# Shaping an antibody against a Microviridae nonstructural protein

The surface this antibody covers centers on a helix of its target, a nonstructural protein from Microviridae. On one side lie an arginine-bearing loop and the N-terminal strand; on the other, a second helix and the C-terminal tail. All structures and outcomes here are computed, with each mutation's effect inferred from how a predicted interface is rated.

Target sequence: MKLILFSVRDEKVEAFLPLIQARARGEATRMFVQACTTADHQFAKAAGDYTLYELGVFDDVSGQVVSNSEPLRIMNGFEALEASKA

Starting antibody Fv: VH: QVQLQESGPGLVKPSETLSLTCTVSGYSDIALEFWGWIRQPPGKGLEWIGSIFGHRFTYYNPSLKTRVTISVDTSKNQFSLKLSSVTAADTAVYYCARLEYLRGPLRPGGESVLDIWGQGTMVTVSS VL: QSALTQPPSASGSPGQSVTISCTGTSSDVEDFDYVSWYQQHPGKAPKLMIYEVSERPSGVPDRFSGSKSGNTASLTVSGLQAEDEADYYCSSDDRDDVIVFGGGTKLTVL

Numbering runs sequentially along each chain. Binder residues carry a VH or VL label, and each step mutates the incumbent, the best design so far.

## The arginine loop

Step 1 changes VL aspartate 93 to histidine, and the variant is predicted to bind about as well as the incumbent. In CDR-L3, the aspartate forms a salt bridge with target Arg23. Histidine trades it for a backbone hydrogen bond to the same residue, while nearby contacts shuffle, so this charge pair seems replaceable. The aspartate stays.

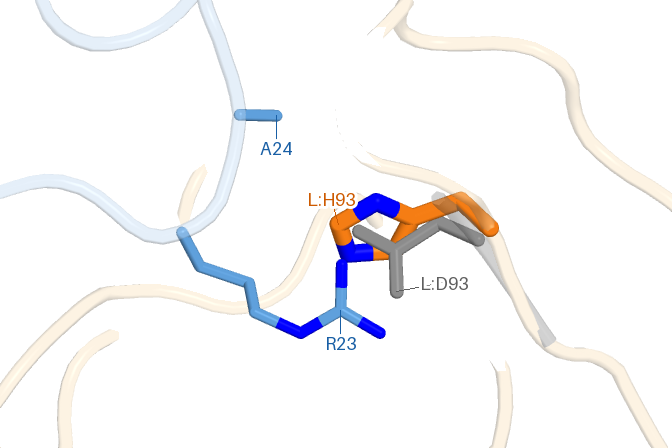
VL aspartate 93 to histidine beside target Arg23 and Ala24, with the old side chain gray, the new one orange and target residues blue. Here and below, any dashes link polar atoms that lie close in one sampled model; the text counts only contacts that most of the models share.

## The central helix and its flank

Step 2 takes VH phenylalanine 34 and VH phenylalanine 53 to serine, which hurts predicted binding badly. VH Phe34, in CDR-H1, lies against target Gly26 and Arg30; VH Phe53, in CDR-H2, covers target Thr29, Arg30 and Val33. With serines, no reliable complex emerges. Small polar groups probably cannot bury the helix face as the rings do, though the two losses cannot be separated. The pair is dropped.

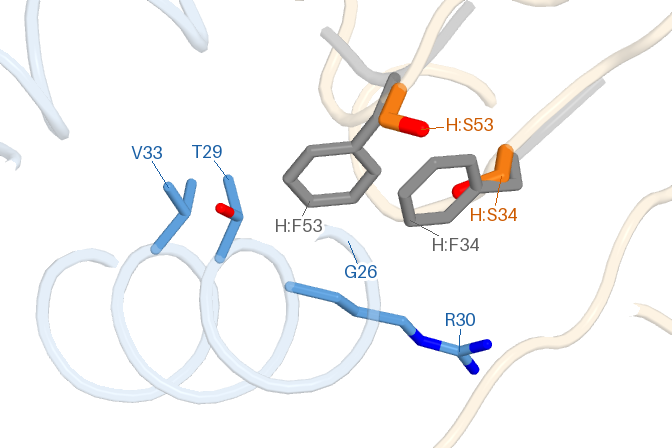
VH phenylalanines 34 and 53 to serine, overlaid on the earlier pose with target Gly26, Thr29, Arg30 and Val33.

Step 3, VH glutamate 100 to phenylalanine, is flagged for a large predicted affinity loss. This CDR-H3 glutamate pairs with target Arg30, and the variant has no dependable binding geometry. An arginine already flanked by rings likely needs a countercharge more than another ring. The glutamate stays.

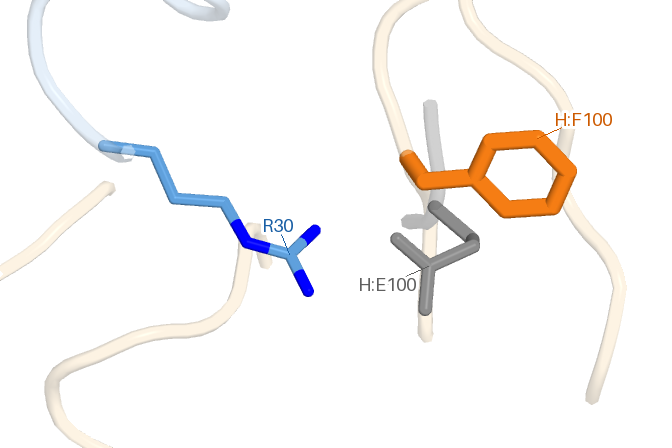
VH glutamate 100 to phenylalanine, overlaid on the earlier pose with target Arg30.

Step 4 combines VH phenylalanine 57 to aspartate with VL aspartate 33 to valine, and the variant is modelled as a severely compromised binder. The CDR-H2 ring rests on target Thr29, Met75 and Ala83, while the CDR-L1 aspartate touches target Met1. The variant's placement is uncertain. Burying a carboxylate in that largely nonpolar patch is a plausible cause, but the valine may contribute. Neither is kept.

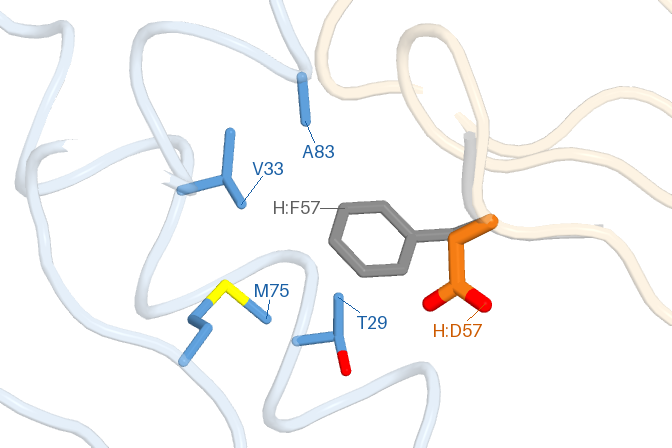
VH phenylalanine 57 to aspartate, overlaid on the earlier pose with target Thr29, Val33, Met75 and Ala83.

Step 5 tests VH glycine 54 to arginine, which hurts predicted binding. The CDR-H2 glycine only grazes target Ala83; arginine reaches target Val33 and hydrogen-bonds to target Ser84. Although other contacts also appear, CDR-H1 pays: VH Leu32 loses its backbone bond to target Gln34, VH Glu33 its salt bridge to target Arg30, and VH Phe34 its contact with target Gly26. The long side chain seems to displace its neighbors, and glycine stays.

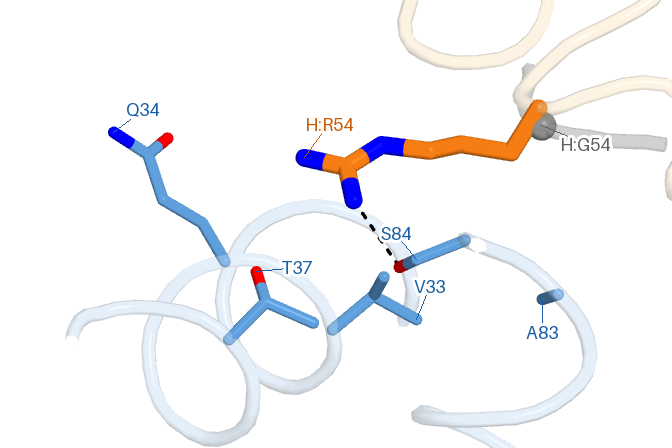
VH glycine 54 to arginine among target Val33, Gln34, Thr37, Ala83 and Ser84.

## CDR-H3 and the light-chain loops

Step 6, VH glycine 109 to alanine, is flagged for a predicted affinity gain. The CDR-H3 glycine skims target Leu3, Arg23 and Glu27, whereas alanine settles against target Ala22 and Arg23. That arginine loses a backbone hydrogen bond from VH Gly110 and gains one from VL Asp93. A methyl group plausibly fills a small gap and steadies the loop. This variant becomes the incumbent.

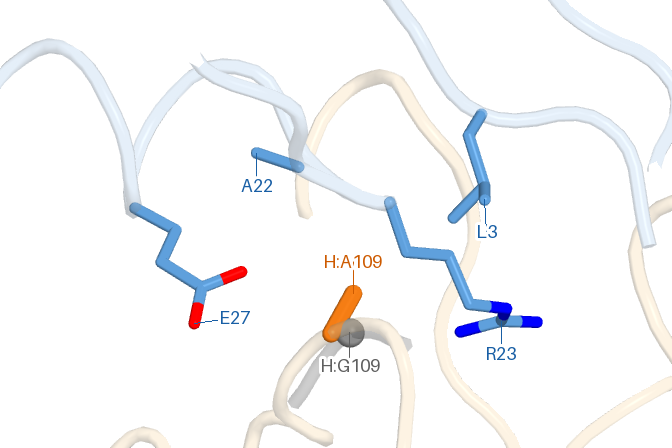
VH glycine 109 to alanine near target Leu3, Ala22, Arg23 and Glu27.

Step 7 pairs VH glutamate 100 to tyrosine with VL aspartate 97 to glutamine, and the variant is predicted to be a much poorer binder. The original residues supply the salt bridge to target Arg30 and, from CDR-L3, a hydrogen bond to the backbone of target Gly26. No trustworthy arrangement is found for the variant. Losing the glutamate could suffice, as in step 3, leaving the glutamine's effect unknown. Both are discarded.

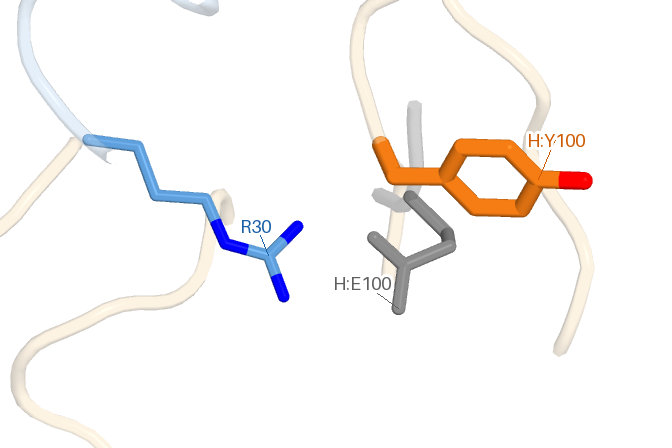
VH glutamate 100 to tyrosine, overlaid on the earlier pose with target Arg30.

Step 8 tests VL proline 57 to leucine, which neither helps nor hurts predicted binding. Neither residue makes lasting contact with the target from this CDR-L2 position, which fits the result. The incumbent stands.

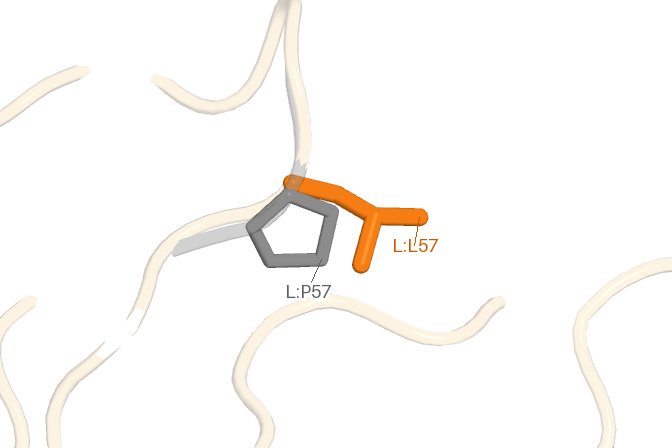
VL proline 57 to leucine, with no target residue close enough to draw.

## The C-terminal tail and the loop opposite

Step 9, VH aspartate 29 to asparagine with VL phenylalanine 32 to tyrosine, is flagged for a predicted gain in affinity. The CDR-H1 aspartate has no stable partner, but asparagine hydrogen-bonds to the backbone of target Ser84 and leans on target Ala86. Framework residue VH Thr74 also engages that alanine, as VH His55 lets go of it. In CDR-L1, the phenylalanine brushes target Arg23 and the tyrosine makes no persistent contact.

An amide can donate a hydrogen bond where a carboxylate cannot, and may sit more comfortably near the target's acidic chain end. That is suggestive, but neither mutation is tested alone. Both enter the incumbent.

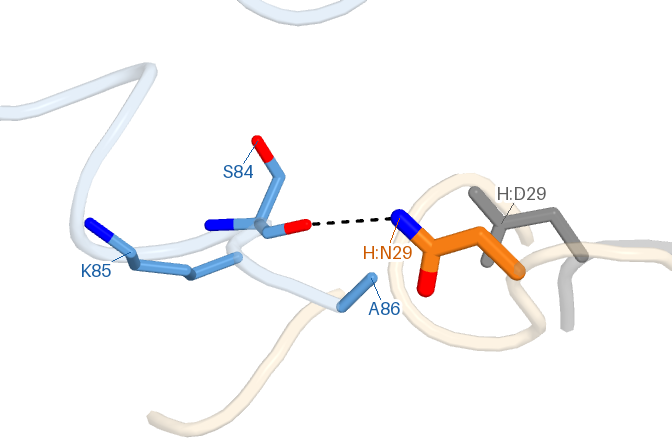
VH aspartate 29 to asparagine beside target Ser84, Lys85 and Ala86.

Step 10 revisits VL aspartate 93 to histidine, and the variant is again modelled as equivalent to the incumbent. Histidine keeps the backbone bond to target Arg23 and replaces the salt bridge with hydrogen bonding and packing, which apparently compensate. VL Glu30 loses its packing against target Lys2. The aspartate is retained.

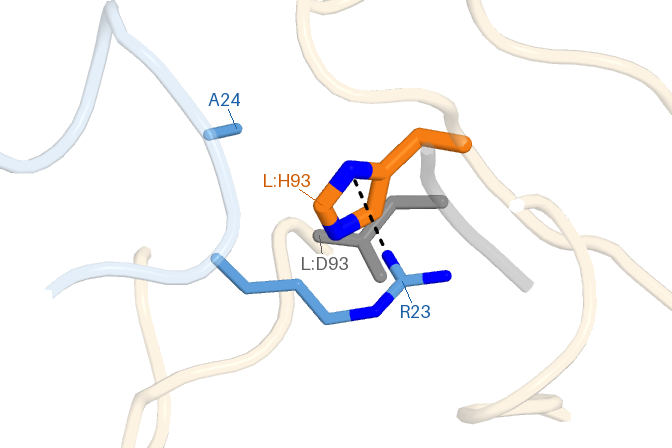
VL aspartate 93 to histidine next to target Arg23 and Ala24.

Step 11 tests VH asparagine 29 to aspartate with VH glutamate 33 to tyrosine, which sharply hurts predicted binding. The first gives up its hold on target Ser84 and Ala86, the second its salt bridge to target Arg30, and neither replacement finds a steady partner. VH Ala31 and VH Leu32 also slip off target Ser84 and Thr37, despite new packing by CDR-H2. CDR-H1 seems to come loose, with either mutation or both responsible. The incumbent is unchanged.

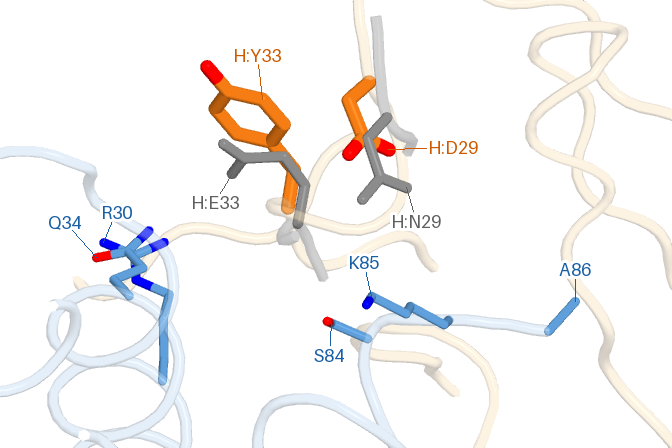
VH asparagine 29 to aspartate and VH glutamate 33 to tyrosine, with target Arg30, Gln34, Ser84, Lys85 and Ala86.

## Around the rim

Step 12, VL glutamate 30 to aspartate with VL aspartate 94 to asparagine, is flagged as leaving predicted affinity about the same. The shorter CDR-L1 acid preserves both the packing and the salt bridge with target Lys2. In CDR-L3, the aspartate only brushes target Arg23 and Ala24, and asparagine just the alanine. Little changes, and neither is adopted.

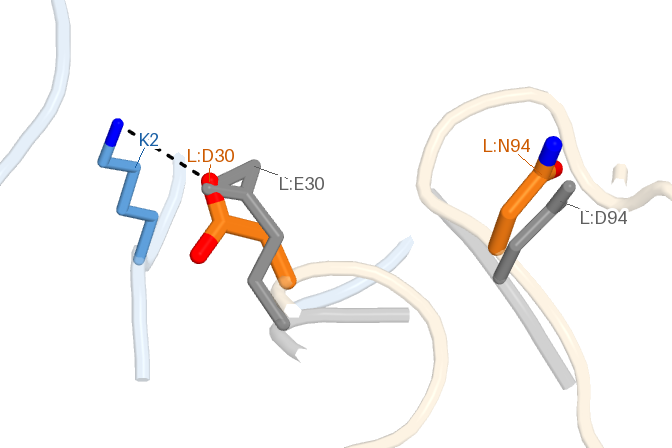
VL glutamate 30 to aspartate and VL aspartate 94 to asparagine, with target Lys2.

Step 13 joins VL tyrosine 34 to phenylalanine with VL aspartate 97 to glutamate, and the variant is predicted to be a weaker binder. The CDR-L1 ring still covers target Met1 and Arg23, and the longer acid keeps its bond to the backbone of target Gly26 while adding some packing. The contacts do not explain the decline. Both are left behind.

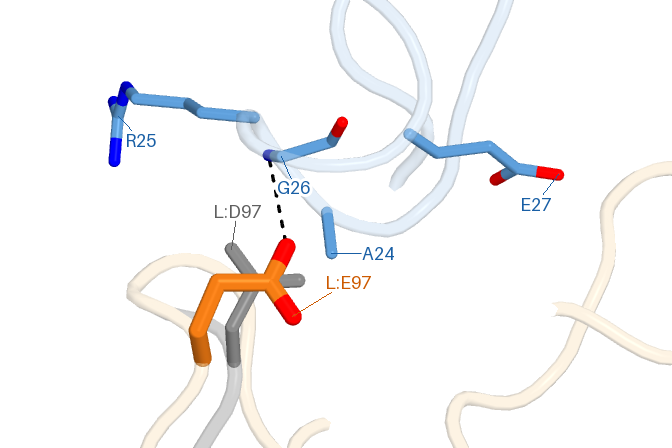
VL aspartate 97 to glutamate beside target Ala24, Arg25, Gly26 and Glu27.

Step 14 tests VH arginine 56 to tryptophan with VL aspartate 33 to isoleucine, which greatly hurts predicted binding. The CDR-H2 arginine lies against target Ala83 and the aspartate against target Met1; the variant cannot be placed with confidence. Tryptophan may be too bulky beside the C-terminal helix. However, step 4 also puts a branched hydrophobe at VL 33, so that position is equally suspect. Neither is kept.

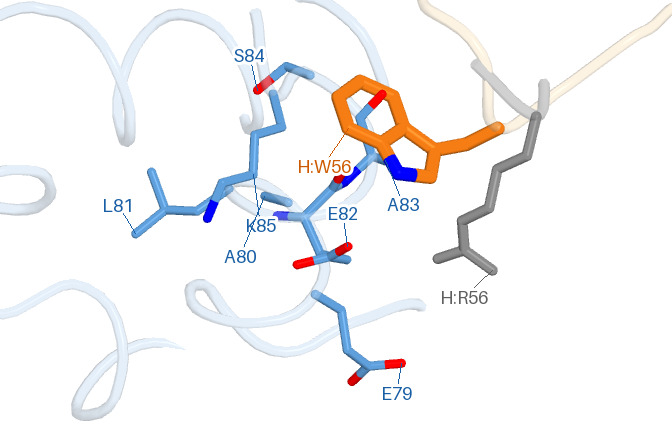
VH arginine 56 to tryptophan, overlaid on the earlier pose with target Glu79 through Lys85.

Step 15, VH leucine 106 to glycine, is flagged for a predicted affinity gain. Neither residue holds a contact with the target, so contacts offer no explanation. Glycine may let CDR-H3 bend more easily into its bound shape. The variant becomes the incumbent.

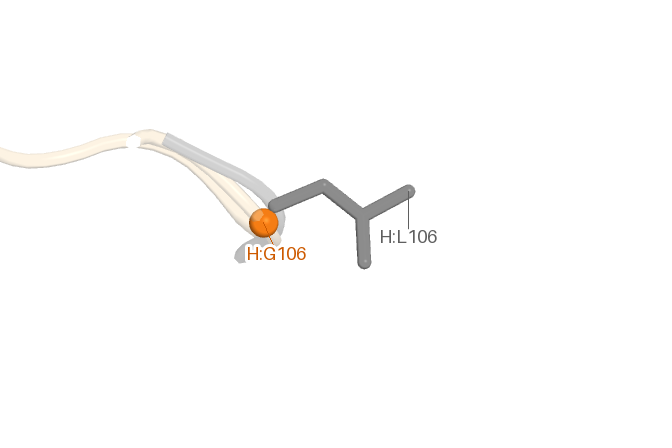
VH leucine 106 to glycine, with no target residue near enough to show.

## What this surface asks of a binder

The best design overall carries VH Asn29, VH Gly106, VH Ala109 and VL Tyr32. It is predicted to bind far better than the starting antibody, with a confidently modelled interface.

Final antibody Fv: VH: QVQLQESGPGLVKPSETLSLTCTVSGYSNIALEFWGWIRQPPGKGLEWIGSIFGHRFTYYNPSLKTRVTISVDTSKNQFSLKLSSVTAADTAVYYCARLEYLRGPGRPAGESVLDIWGQGTMVTVSS VL: QSALTQPPSASGSPGQSVTISCTGTSSDVEDYDYVSWYQQHPGKAPKLMIYEVSERPSGVPDRFSGSKSGNTASLTVSGLQAEDEADYYCSSDDRDDVIVFGGGTKLTVL

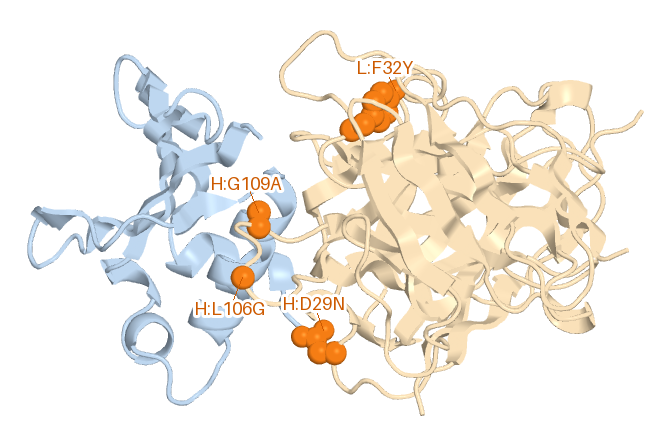
The final complex, with the target pale blue, the binder pale orange and side chains that differ from the start as orange spheres.

The predictions favor acids and aromatic rings around the central helix. VH Glu100 opposite target Arg30 has the most direct support. Paired mutations also argue for keeping VH Glu33 on that arginine, and phenylalanines at VH 34, 53 and 57 over the helix and adjoining nonpolar patch.

At the edges, they favor small side chains in CDR-H3, with alanine at VH 109 and glycine at VH 106, and, less certainly, a neutral amide at VH 29 facing the target's tail. VL Asp96 pairs with target Arg25 but is untested, while VL 93 can meet target Arg23 with either aspartate or histidine.

They disfavor replacing the partners of target Arg30 with rings, stripping the aromatic cover from the helix, or putting arginine at VH 54. Tryptophan at VH 56, branched hydrophobes at VL 33 and changes to VL Tyr34 or VL Asp97 also warrant caution, although each appears only alongside another mutation.